# Side-chain chemistry at an antibody interface with a Variovorax M23 metallopeptidase

This site mixes leucine, valine, alanine and proline with charged lysine, arginine and glutamate. A binder has to cover the nonpolar surface without burying those charges unpaired. The target is an M23 family metallopeptidase from Variovorax, possibly a single domain of it, and the binder is an antibody Fv.

Target sequence: MHLSRLSSLILRAGVGAVTAATLVACSTPTPLPPMAPLPTYPQQQPAPPAPIARPAPVAPAPQSNPNASFGRPAAGPSTGRFDGNANKGIDIAGRLGEPVLAARAGQVVLVSNALPAYGTMVILKHEDDFITAYAHVSRALVAEGDTVSRGQPIAEMGQTGTDRVKLRFEIRKAGVAVDPEPYLSGRMQ

Starting Fv: VH: EVQLVESGAEVKKPGSSVKVSCMASGGTLRKHYVSWVRQAPGQGLEWMGGIIPVLGEINYAQKFQGRVTITADASTSTVYMELSSLRSEDTAVYYCARDKQFGSDDTDYWGFSVWGQGTTVTVSS VL: QSALTQPASLSGSPGQSITISCSGSSSNIEGLKSVSWYQQHPGKAPKLIIYDKKHASSGVSDRLSGSKSGTTASLTISGLQAEDEADYYCSSAKEDNTYVFGGGTKLTVL

In silico complex, binder last:
């Protein structure tokens, strides 16, 4: 990957979060995961802290519902909501380099930056004409053609193509973007 | 080297529709953001819309929303642009263009690096 | 009409440097927005020459460079040559992955 696109632009937004670091120091650690980390970045609303991810080898997604067809791809709170226009998925807060996990077993069909607003992204194809997209990543850990399992690390969270560290996560069914939250909760299959 | 080959010139009457094709030679368009860009005589470039077939993502410029339809065939070797309710100001050269391959040491990620030859559409009575 | 504004024409003498401006907004130029530049000679399709600040290992001359400050992107051509006479367009992507082009600049080499 070419670091020049990441380094200068990502750090600009990250530096802005330094002012918010004092806010993070004030945040309660109620069941904060030990290492994850702190969602240190400005949030649009006072969401309760999501469990913070543990060291990379440990499976992070305690929020995933094992009965849901899709697990959560990152540990942090959702900070951007599906609207079908500017946000065709959800945004999940986190830290640079935090593991991004495959939401469902499938095959990697694309690693690309062809859509500038998404930055670097990974796209998985799943059964039942589902596709998931994982945007703004700093690095892909998989290549096109790879088969992946649910919960497998496939990328590292980044800030490519956006003004703060986050994951944009999308689910598309038959080519149509849908709200991921019902699928992650298990209310939809 | 990939080339984009567009369909031939068209002469159309006002109120009709035109459908222009864009075919990749020696490759596929499945993984690429393929855009349509037009240029009226003596005028500048105007982005109309784009499609990335593997994701099913299709975007249109607001000016053309409701009149333009961009599709890809099942093999994703060909992308189409259909413009309906033609008017004389739709007389232009219509280009298809796509992004560069990801992962090149050439950091050319954010532009349209491969262009078709252009399709002249003339709308006259 | 265009969200990106370029001067309609510029001219320069061989050997000079010239800068083509592309003025936009925070939504299409400032911050993380990449700006690309295209060169178009008469009767030909546009050619990508600069994306972001990178000049080509793909045959684009080292004499061409791109820069961005605030809501303005610039293409600089140093050591102007006759072959640089062409139309030049800037472009950028919006948050919804739609694109805009500037109105274009006709560069004349005198």
């Amino acid at each position: 990957m070419h670091l020049s696109r990441l380094s200068s632009l990502i750090l600009r937004a990250g530096v802005g979060a330094v002012t918010a670091a004092t806010l993070v120091a004030c945040s309660t650690p109620t069941p904060l995961p030990p290492m994850a980390p702190l969602p240190t970045y400005p949030q649009q609303q006072p969401a309760p802290p999501a469990p913070i991810a543990r060291p990379a080898p440990v499976a992070p997604a305690p929020q995933s519902n094992p009965n849901a067809s899709f697990g959560r791809p990152a540990a942090g709170p959702s900070t951007g909501r599906f609207d079908g226009n500017a946000n065709k998925g959800i945004d999940i807060a986190g830290r640079l380099g935090e593991p991004v996990l495959a939401a469902r077993a499938g095959q990697v069909v694309l690693v690309s930056n062809a859509l500038p607003a998404y930055g670097t992204m990974v796209i998985l194809k799943h059964e039942d004409d589902f596709i998931t997209a994982y945007a703004h990543v700093s690095r892909a850990l998989v290549a096109e053609g790879d088969t992946v399992s649910r919960g497998q690390p496939i990328a590292e969270m980044g800030q490519t193509g956006t003004d703060r560290v986050k994951l944009r996560f999308e689910i598309r069914k038959a080519g149509v973007a849908v709200d991921p939250e019902p699928y992650l909760s298990g209310r939809m299959q | 080297e990939v080339q984009l080959v567009e369909s031939g010139a068209e002469v159309k009457k006002p109120g009709s529709s035109v459908k222009v094709s864009c075919m990749a030679s020696g490759g596929t368009l499945r993984k690429h953001y393929v855009s349509w860009v037009r240029q009226a005589p003596g005028q500048g470039l105007e982005w109309m819309g784009g499609i990335i077939p593997v994701l099913g993502e299709i975007n249109y410029a607001q000016k053309f929303q409701g009149r333009v339809t961009i599709t890809a065939d099942a093999s994703t070797s060909t992308v189409y642009m259909e413009l309906s309710s033609l008017r004389s100001e739709d007389t232009a050269v219509y280009y298809c263009a796509r992004d560069k391959q990801f992962g090149s040491d050439d950091t050319d990620y954010w532009g349209f690096s491969v262009w078709g030859q252009g399709t002249t559409v003339t709308v006259s009575s | 009409q265009s969200a990106l504004t370029q001067p309609a024409s510029l001219s320069g003498s061989p050997g000079q440097s010239i800068t083509i401006s592309c003025s936009g907004s925070s939504s299409n130029i400032e911050g993380l927005k990449s700006v690309s530049w295209y060169q178009q000679h008469p009767g030909k399709a546009p050619k990508l020459i600069i994306y972001d600040k990178k000049h080509a290992s793909s045959g684009v001359s080292d004499r061409l460079s791109g820069s961005k400050s605030g809501t303005t992107a610039s293409l600089t051509i140093s050591g102007l040559q006759a072959e640089d006479e062409a139309d030049y367009y800037c472009s950028s992507a919006k948050e919804d992955n739609t694109y805009v082009f500037g109105g274009g600049t006709k560069l004349t080499v005198l």

All structures and binding effects here are model predictions rather than experimental findings. Numbering is sequential along each chain, not an antibody scheme. Each candidate is built from, and compared with, the best design so far, called the incumbent.

## The loops around target Asn113 to Ala117

Candidate 1 combines heavy-chain Arg30Asn, Phe102Trp and Tyr109Arg with light-chain Asn97His. In that order, the old residues graze target Val109, cover Val111 to Asn113, brush Asn113, and meet Leu115 and Ala117, hydrogen-bonding to the latter's backbone. Predicted affinity is lower than the incumbent's. The pose shifts, the tryptophan only grazes target Val111, and the histidine reaches Tyr118 but lacks the hydrogen bond. Either loss could contribute.

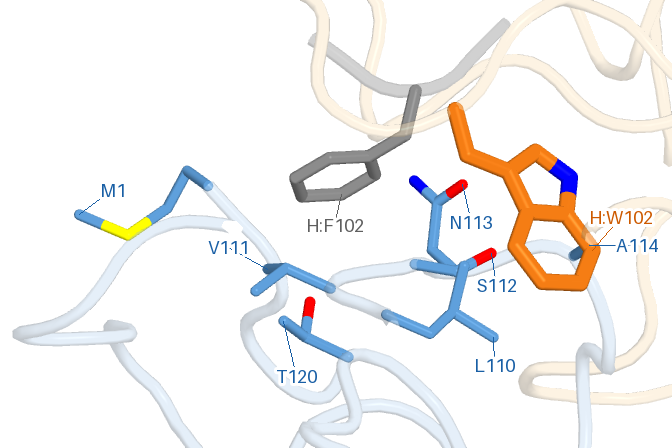
Heavy-chain Phe102Trp near target Val111, Ser112 and Asn113, with the old side chain gray, the new one orange and target residues blue. Throughout, dashed lines are the polar contacts of just the one model drawn; the discussion ignores those that don't recur across predictions.

Candidate 2 carries heavy-chain Ile52Arg, Ile58Trp and Asn59Gln with light-chain Leu32Arg. Heavy-chain Ile52 rests on target Leu115, the next two residues skim Lys88, and the light-chain leucine meets Thr162 and Asp163. Engagement likely fades sharply. No reliable pose emerges, though placing a charge against leucine is one plausible cost.

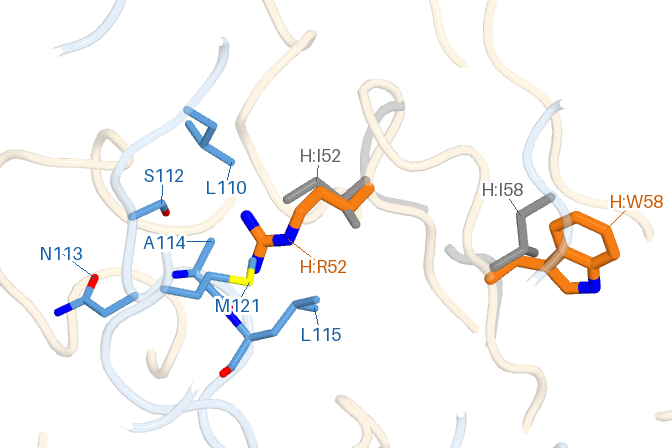
Heavy-chain Ile52Arg and Ile58Trp overlaid on the incumbent's pose, with target Leu110, Leu115 and Met121.

Candidate 3 makes heavy-chain Tyr33Thr, Leu55Phe, Glu57Arg and Ser104Asn. The tyrosine covers target Ala114 and Leu115, the leucine meets Ile123 and Arg172, the glutamate pairs with Lys88 and Arg172, and the serine is free. When these swaps are modeled, the complex is strongly destabilized. The phenylalanine packs broadly, but the threonine leaves target Leu115. The arginine hydrogen-bonds to target Tyr118 yet sits near Arg172, so repulsion in place of salt bridges may outweigh the added packing.

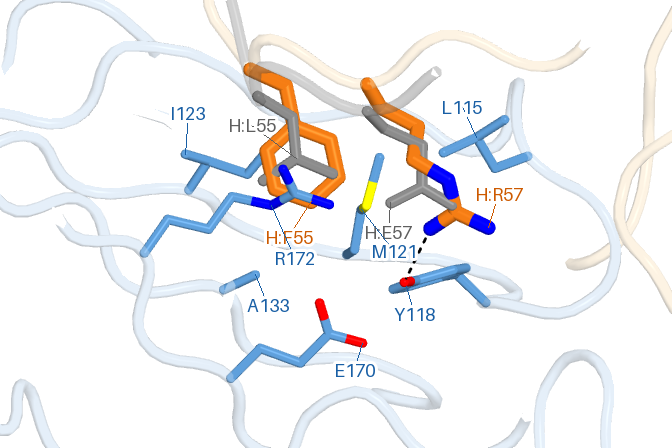
Heavy-chain Leu55Phe and Glu57Arg among target Tyr118, Ile123 and Arg172.

Candidate 4 joins heavy-chain Asn59Tyr and Trp110Thr to light-chain Glu95Ile and Asn97Val. The heavy-chain residues skim target Lys88 and rest on Pro116, respectively. The light-chain glutamate grazes target Ala117, whose backbone bonds to the neighboring asparagine. Predicted affinity falls far below the incumbent's. The model finds no dependable pose, although valine's inability to form that side-chain hydrogen bond may matter.

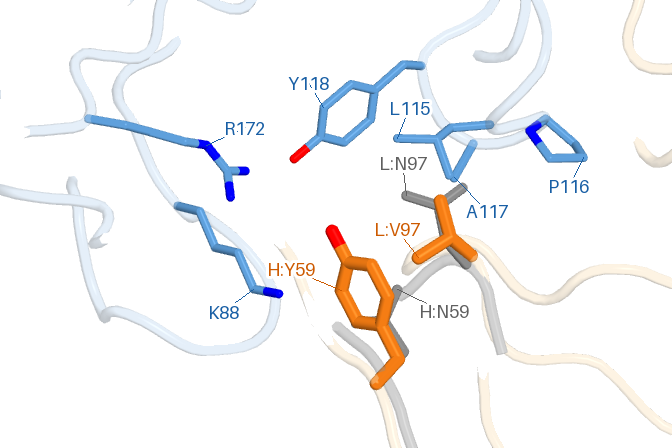
Light-chain Asn97Val and heavy-chain Asn59Tyr overlaid on the incumbent's pose, near target Lys88 and Ala117.

Candidate 5 has heavy-chain Ile52Thr and Tyr109Trp, at residues touching target Leu115 and, lightly, Asn113. It also has light-chain Leu32Met and Asn97Thr, at contacts with target Thr162 and Asp163 and with Leu115 and Ala117. Engagement likely weakens greatly. The binder cannot be placed with confidence, so contacts offer no explanation.

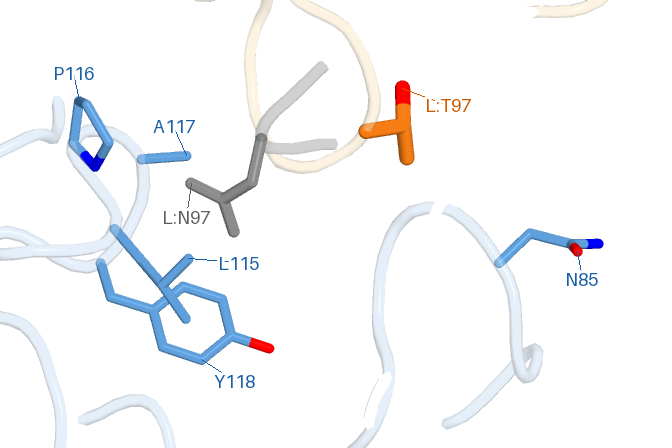
Light-chain Asn97Thr overlaid on the incumbent's pose, beside target Leu115 to Tyr118.

Candidate 6 combines heavy-chain Asp99Pro with light-chain Leu32Gln, Lys54Arg and Tyr99Gln. The aspartate touches target Ala114, the leucine Thr162 and Asp163, and the tyrosine Pro116, while the lysine is unengaged. In the model, the complex is destabilized. The pose moves and none of the replacements holds a steady contact, suggesting that packing is surrendered without compensation.

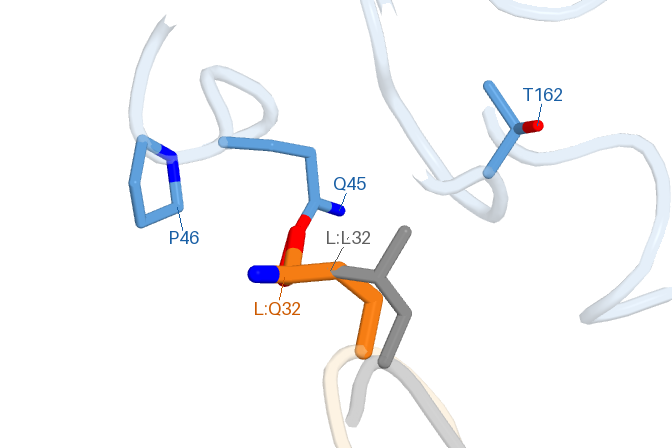
Light-chain Leu32Gln, with the old binder overlaid on the new pose, near target Gln45, Pro46 and Thr162.

Candidate 7 is heavy-chain Tyr109Lys alone, at a residue that only brushes target Asn113. Its predicted affinity is lower than the incumbent's. The lysine finds no partner, and in the shifted pose heavy-chain Lys31 leaves target Leu110 while heavy-chain Phe102 leaves target Val111 and Asn113. The tyrosine may therefore help position the CDR-H3 loop.

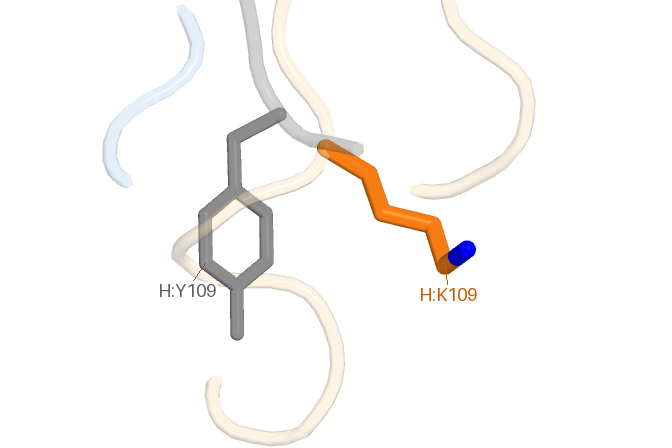
Heavy-chain Tyr109Lys, with the old binder overlaid on the new pose and no target residue near enough to draw.

## CDR-H2 against target Leu115 and the strands

Candidate 8 is heavy-chain Leu55Tyr alone, at the residue lying against target Ile123 and Arg172. Engagement likely intensifies, and this candidate becomes the incumbent. With a shift in pose, the tyrosine keeps those contacts, adds target Ile131 and Ala133, and hydrogen-bonds to Glu170 and Arg172. A ring tipped with a hydroxyl seems to suit a pocket that is both nonpolar and charged.

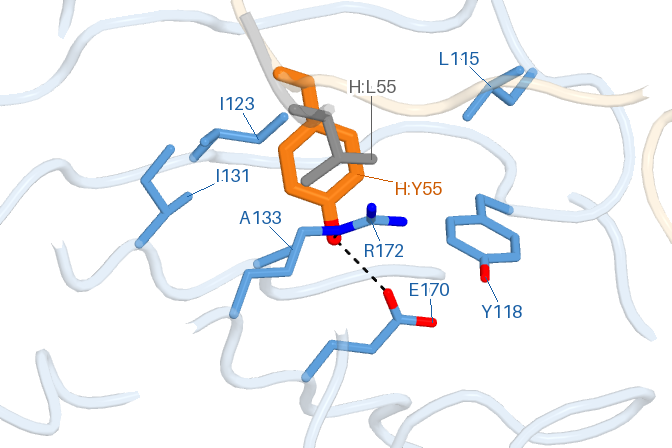
Heavy-chain Leu55Tyr among target Ile123, Ile131, Ala133, Glu170 and Arg172.

Candidate 9 makes heavy-chain Ile52Trp, Tyr55Ala, Glu57Asn and Ile58Leu. The old residues respectively cover target Leu115, fill the Ile123 pocket, pair with Lys88 and Arg172, and skim Lys88. When these swaps are modeled, the complex is severely destabilized. No trustworthy pose results. Removing both the ring and the negative charge probably hurts, but the effects cannot be separated.

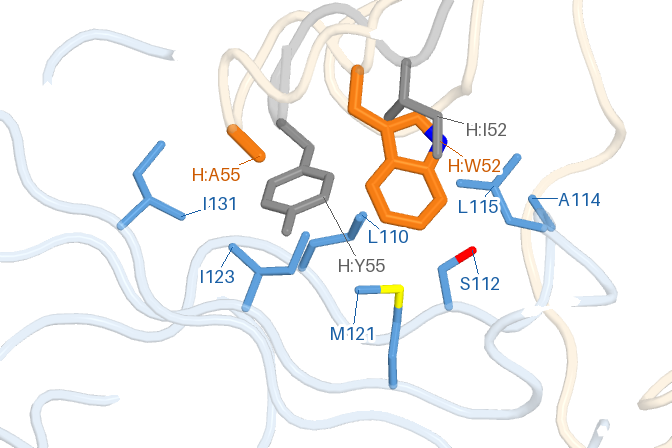
Heavy-chain Tyr55Ala and Ile52Trp near target Leu115, Met121, Ile123 and Ile131.

Candidate 10 is heavy-chain Ile52Lys alone, at the contact with target Leu115. Predicted affinity is far lower than the incumbent's, and the pose is unresolved. Since candidates with arginine, threonine or tryptophan here also lose their pose, albeit alongside other swaps, the spot probably needs both isoleucine's size and its nonpolar character.

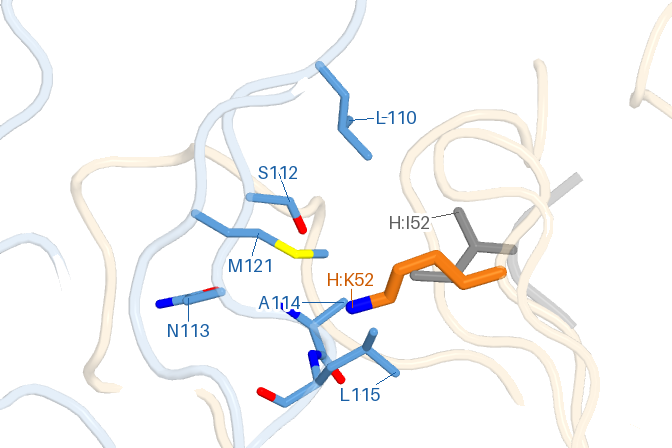
Heavy-chain Ile52Lys overlaid on the incumbent's pose, near target Leu110, Leu115 and Met121.

## CDR-H1 and CDR-H3 along target Leu110 to Pro116

Candidate 11 combines heavy-chain Lys31Glu, Tyr33Val and Phe102Trp with light-chain Ala93Gly. The lysine touches target Leu110 and pairs with Glu144, the tyrosine covers Ala114 and Leu115, the phenylalanine spans Val111 to Asn113, and the alanine meets Pro116. Engagement likely fades. The salt bridge disappears, the valine keeps only target Ala114, the glycine scarcely reaches Pro116, and the tryptophan moves to Ser112 and Ala114. New backbone hydrogen bonds elsewhere apparently do not compensate.

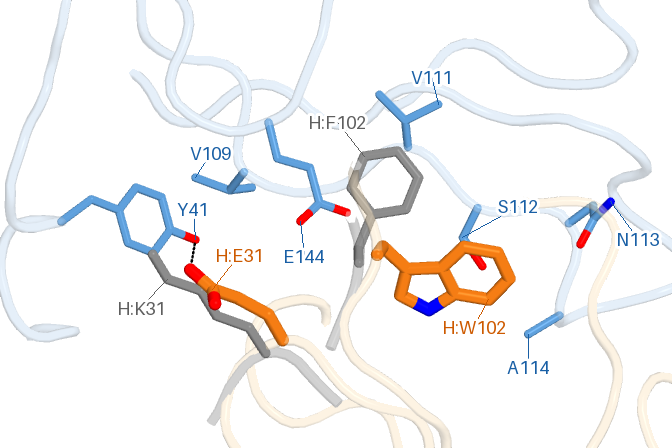
Heavy-chain Phe102Trp and Lys31Glu, with the old binder overlaid on the new pose, near target Ser112, Ala114 and Glu144.

Candidate 12 carries heavy-chain Phe102Gln, Gly103Asn, Ser104Ile and Trp110Tyr. The phenylalanine covers target Val111 to Asn113 and the tryptophan rests on Pro116, while the glycine and serine make no lasting contact. In the model, the complex is stabilized, and all four swaps pass into the new incumbent. The binder adopts a different pose, with the isoleucine taking over target Val111 to Asn113. The glutamine and asparagine are unengaged, and the tyrosine grazes target Asn113. The rearranged loop may present a better-fitting nonpolar group, but no single swap can be credited.

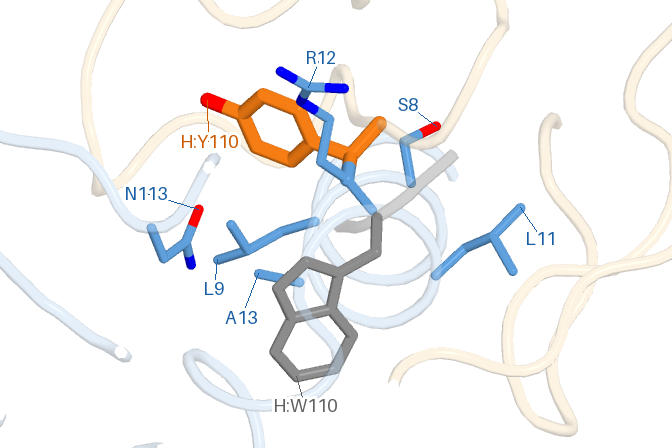
Heavy-chain Trp110Tyr, with the old binder overlaid on the new pose, near target Leu9, Arg12 and Asn113.

## Heavy-chain contacts near the target's charges

Candidate 13 joins heavy-chain Tyr55Leu and Gln101Asp to light-chain Lys54Ser and His55Lys. The tyrosine now packs widely in its pocket and bonds to target Glu170, the glutamine brushes Asn113, and neither light-chain residue is engaged. Predicted affinity is far lower than the incumbent's. In a changed pose, the leucine retains target Met121, Ile123 and Arg172 but loses the remaining packing and the Glu170 bond. This agrees with candidate 8, though the other swaps may contribute.

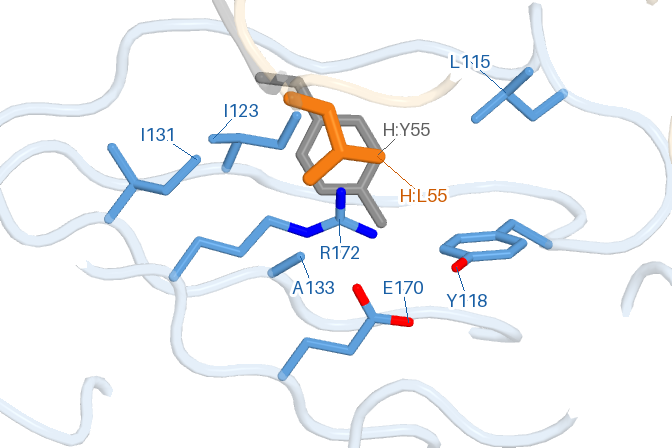
Heavy-chain Tyr55Leu among target Tyr118, Ile123, Glu170 and Arg172.

Candidate 14 is heavy-chain Asn59Ser alone, at a residue that merely skims target Lys88. Engagement likely fades sharply. The serine makes no steady contact, the pose shifts, and heavy-chain Tyr110 picks up target Ala114. These small changes do not explain so large an effect.

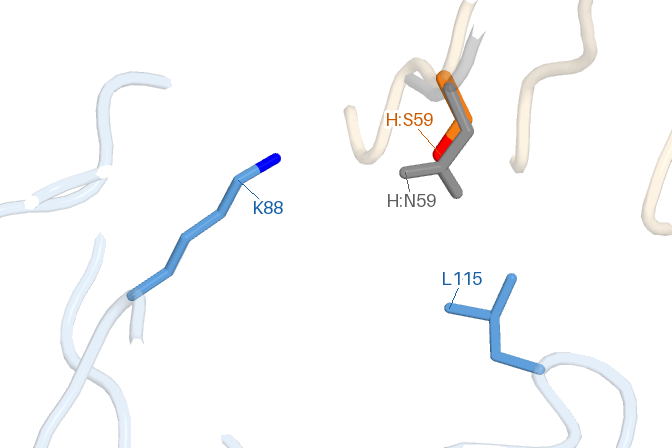
Heavy-chain Asn59Ser near target Lys88 and Leu115.

Candidate 15 is heavy-chain Lys31Leu alone, at the salt bridge to target Glu144. When this swap is modeled, the complex is strongly destabilized. The pose changes, and the leucine only grazes target Val109, Leu110 and Glu144. Together with the glutamate in candidate 11, this suggests that positive charge here helps orient the binder.

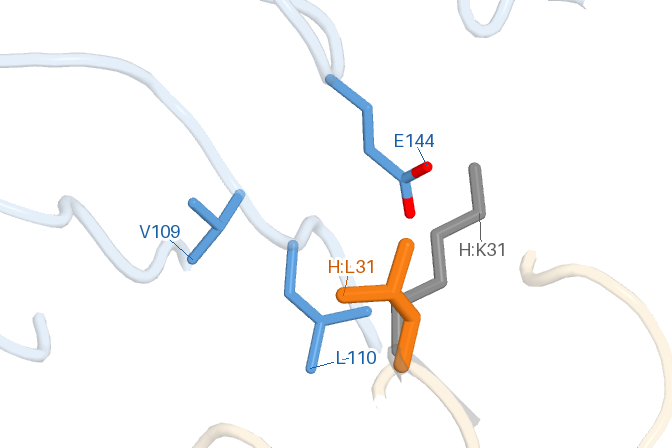
Heavy-chain Lys31Leu near target Val109, Leu110 and Glu144.

## What the target wants from a binder

Candidate 12 is the best design overall, carrying heavy-chain Leu55Tyr, Phe102Gln, Gly103Asn, Ser104Ile and Trp110Tyr. It is predicted to bind far better than the starting Fv, with a confidently modeled interface.

Final Fv: VH: EVQLVESGAEVKKPGSSVKVSCMASGGTLRKHYVSWVRQAPGQGLEWMGGIIPVYGEINYAQKFQGRVTITADASTSTVYMELSSLRSEDTAVYYCARDKQQNIDDTDYYGFSVWGQGTTVTVSS VL: QSALTQPASLSGSPGQSITISCSGSSSNIEGLKSVSWYQQHPGKAPKLIIYDKKHASSGVSDRLSGSKSGTTASLTISGLQAEDEADYYCSSAKEDNTYVFGGGTKLTVL

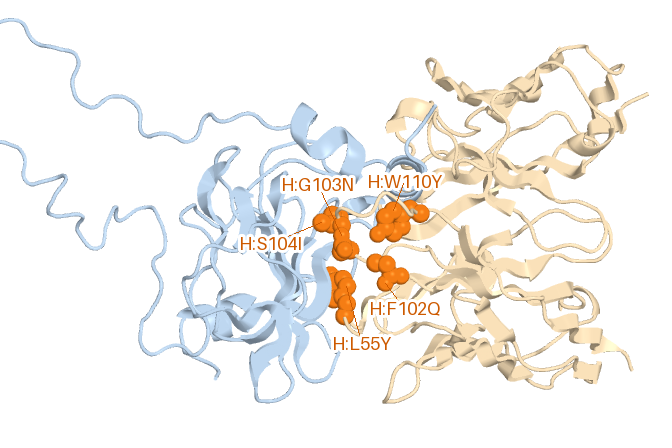
The whole final complex, with the target pale blue, the binder pale orange and side chains that differ from the start as orange spheres.

The predictions favor a nonpolar center flanked by complementary charges. On the heavy chain, position 55 wants tyrosine to fill the pocket around target Ile123 and bond to Glu170. Heavy-chain Ile52 and Tyr33 cover target Leu115, and heavy-chain Val54 covers target Val109 and Leu110. CDR-H3 supplies a nonpolar side chain, here Ile104, for target Val111 to Asn113. Heavy-chain position 31 wants a positive charge for target Glu144, and heavy-chain position 57 appears to want a negative one for target Lys88 and Arg172.

Light-chain Lys33, Ala93 and Tyr99 surround target Pro116, and light-chain Asn97 bonds to the target Ala117 backbone, although no swap tests these positions singly.

The predictions disfavor charge at heavy-chain 52, smaller side chains at heavy-chain 55, and broken salt bridges. They also caution against treating light contacts as dispensable, since single swaps at heavy-chain Asn59 and Tyr109 each lower predicted affinity.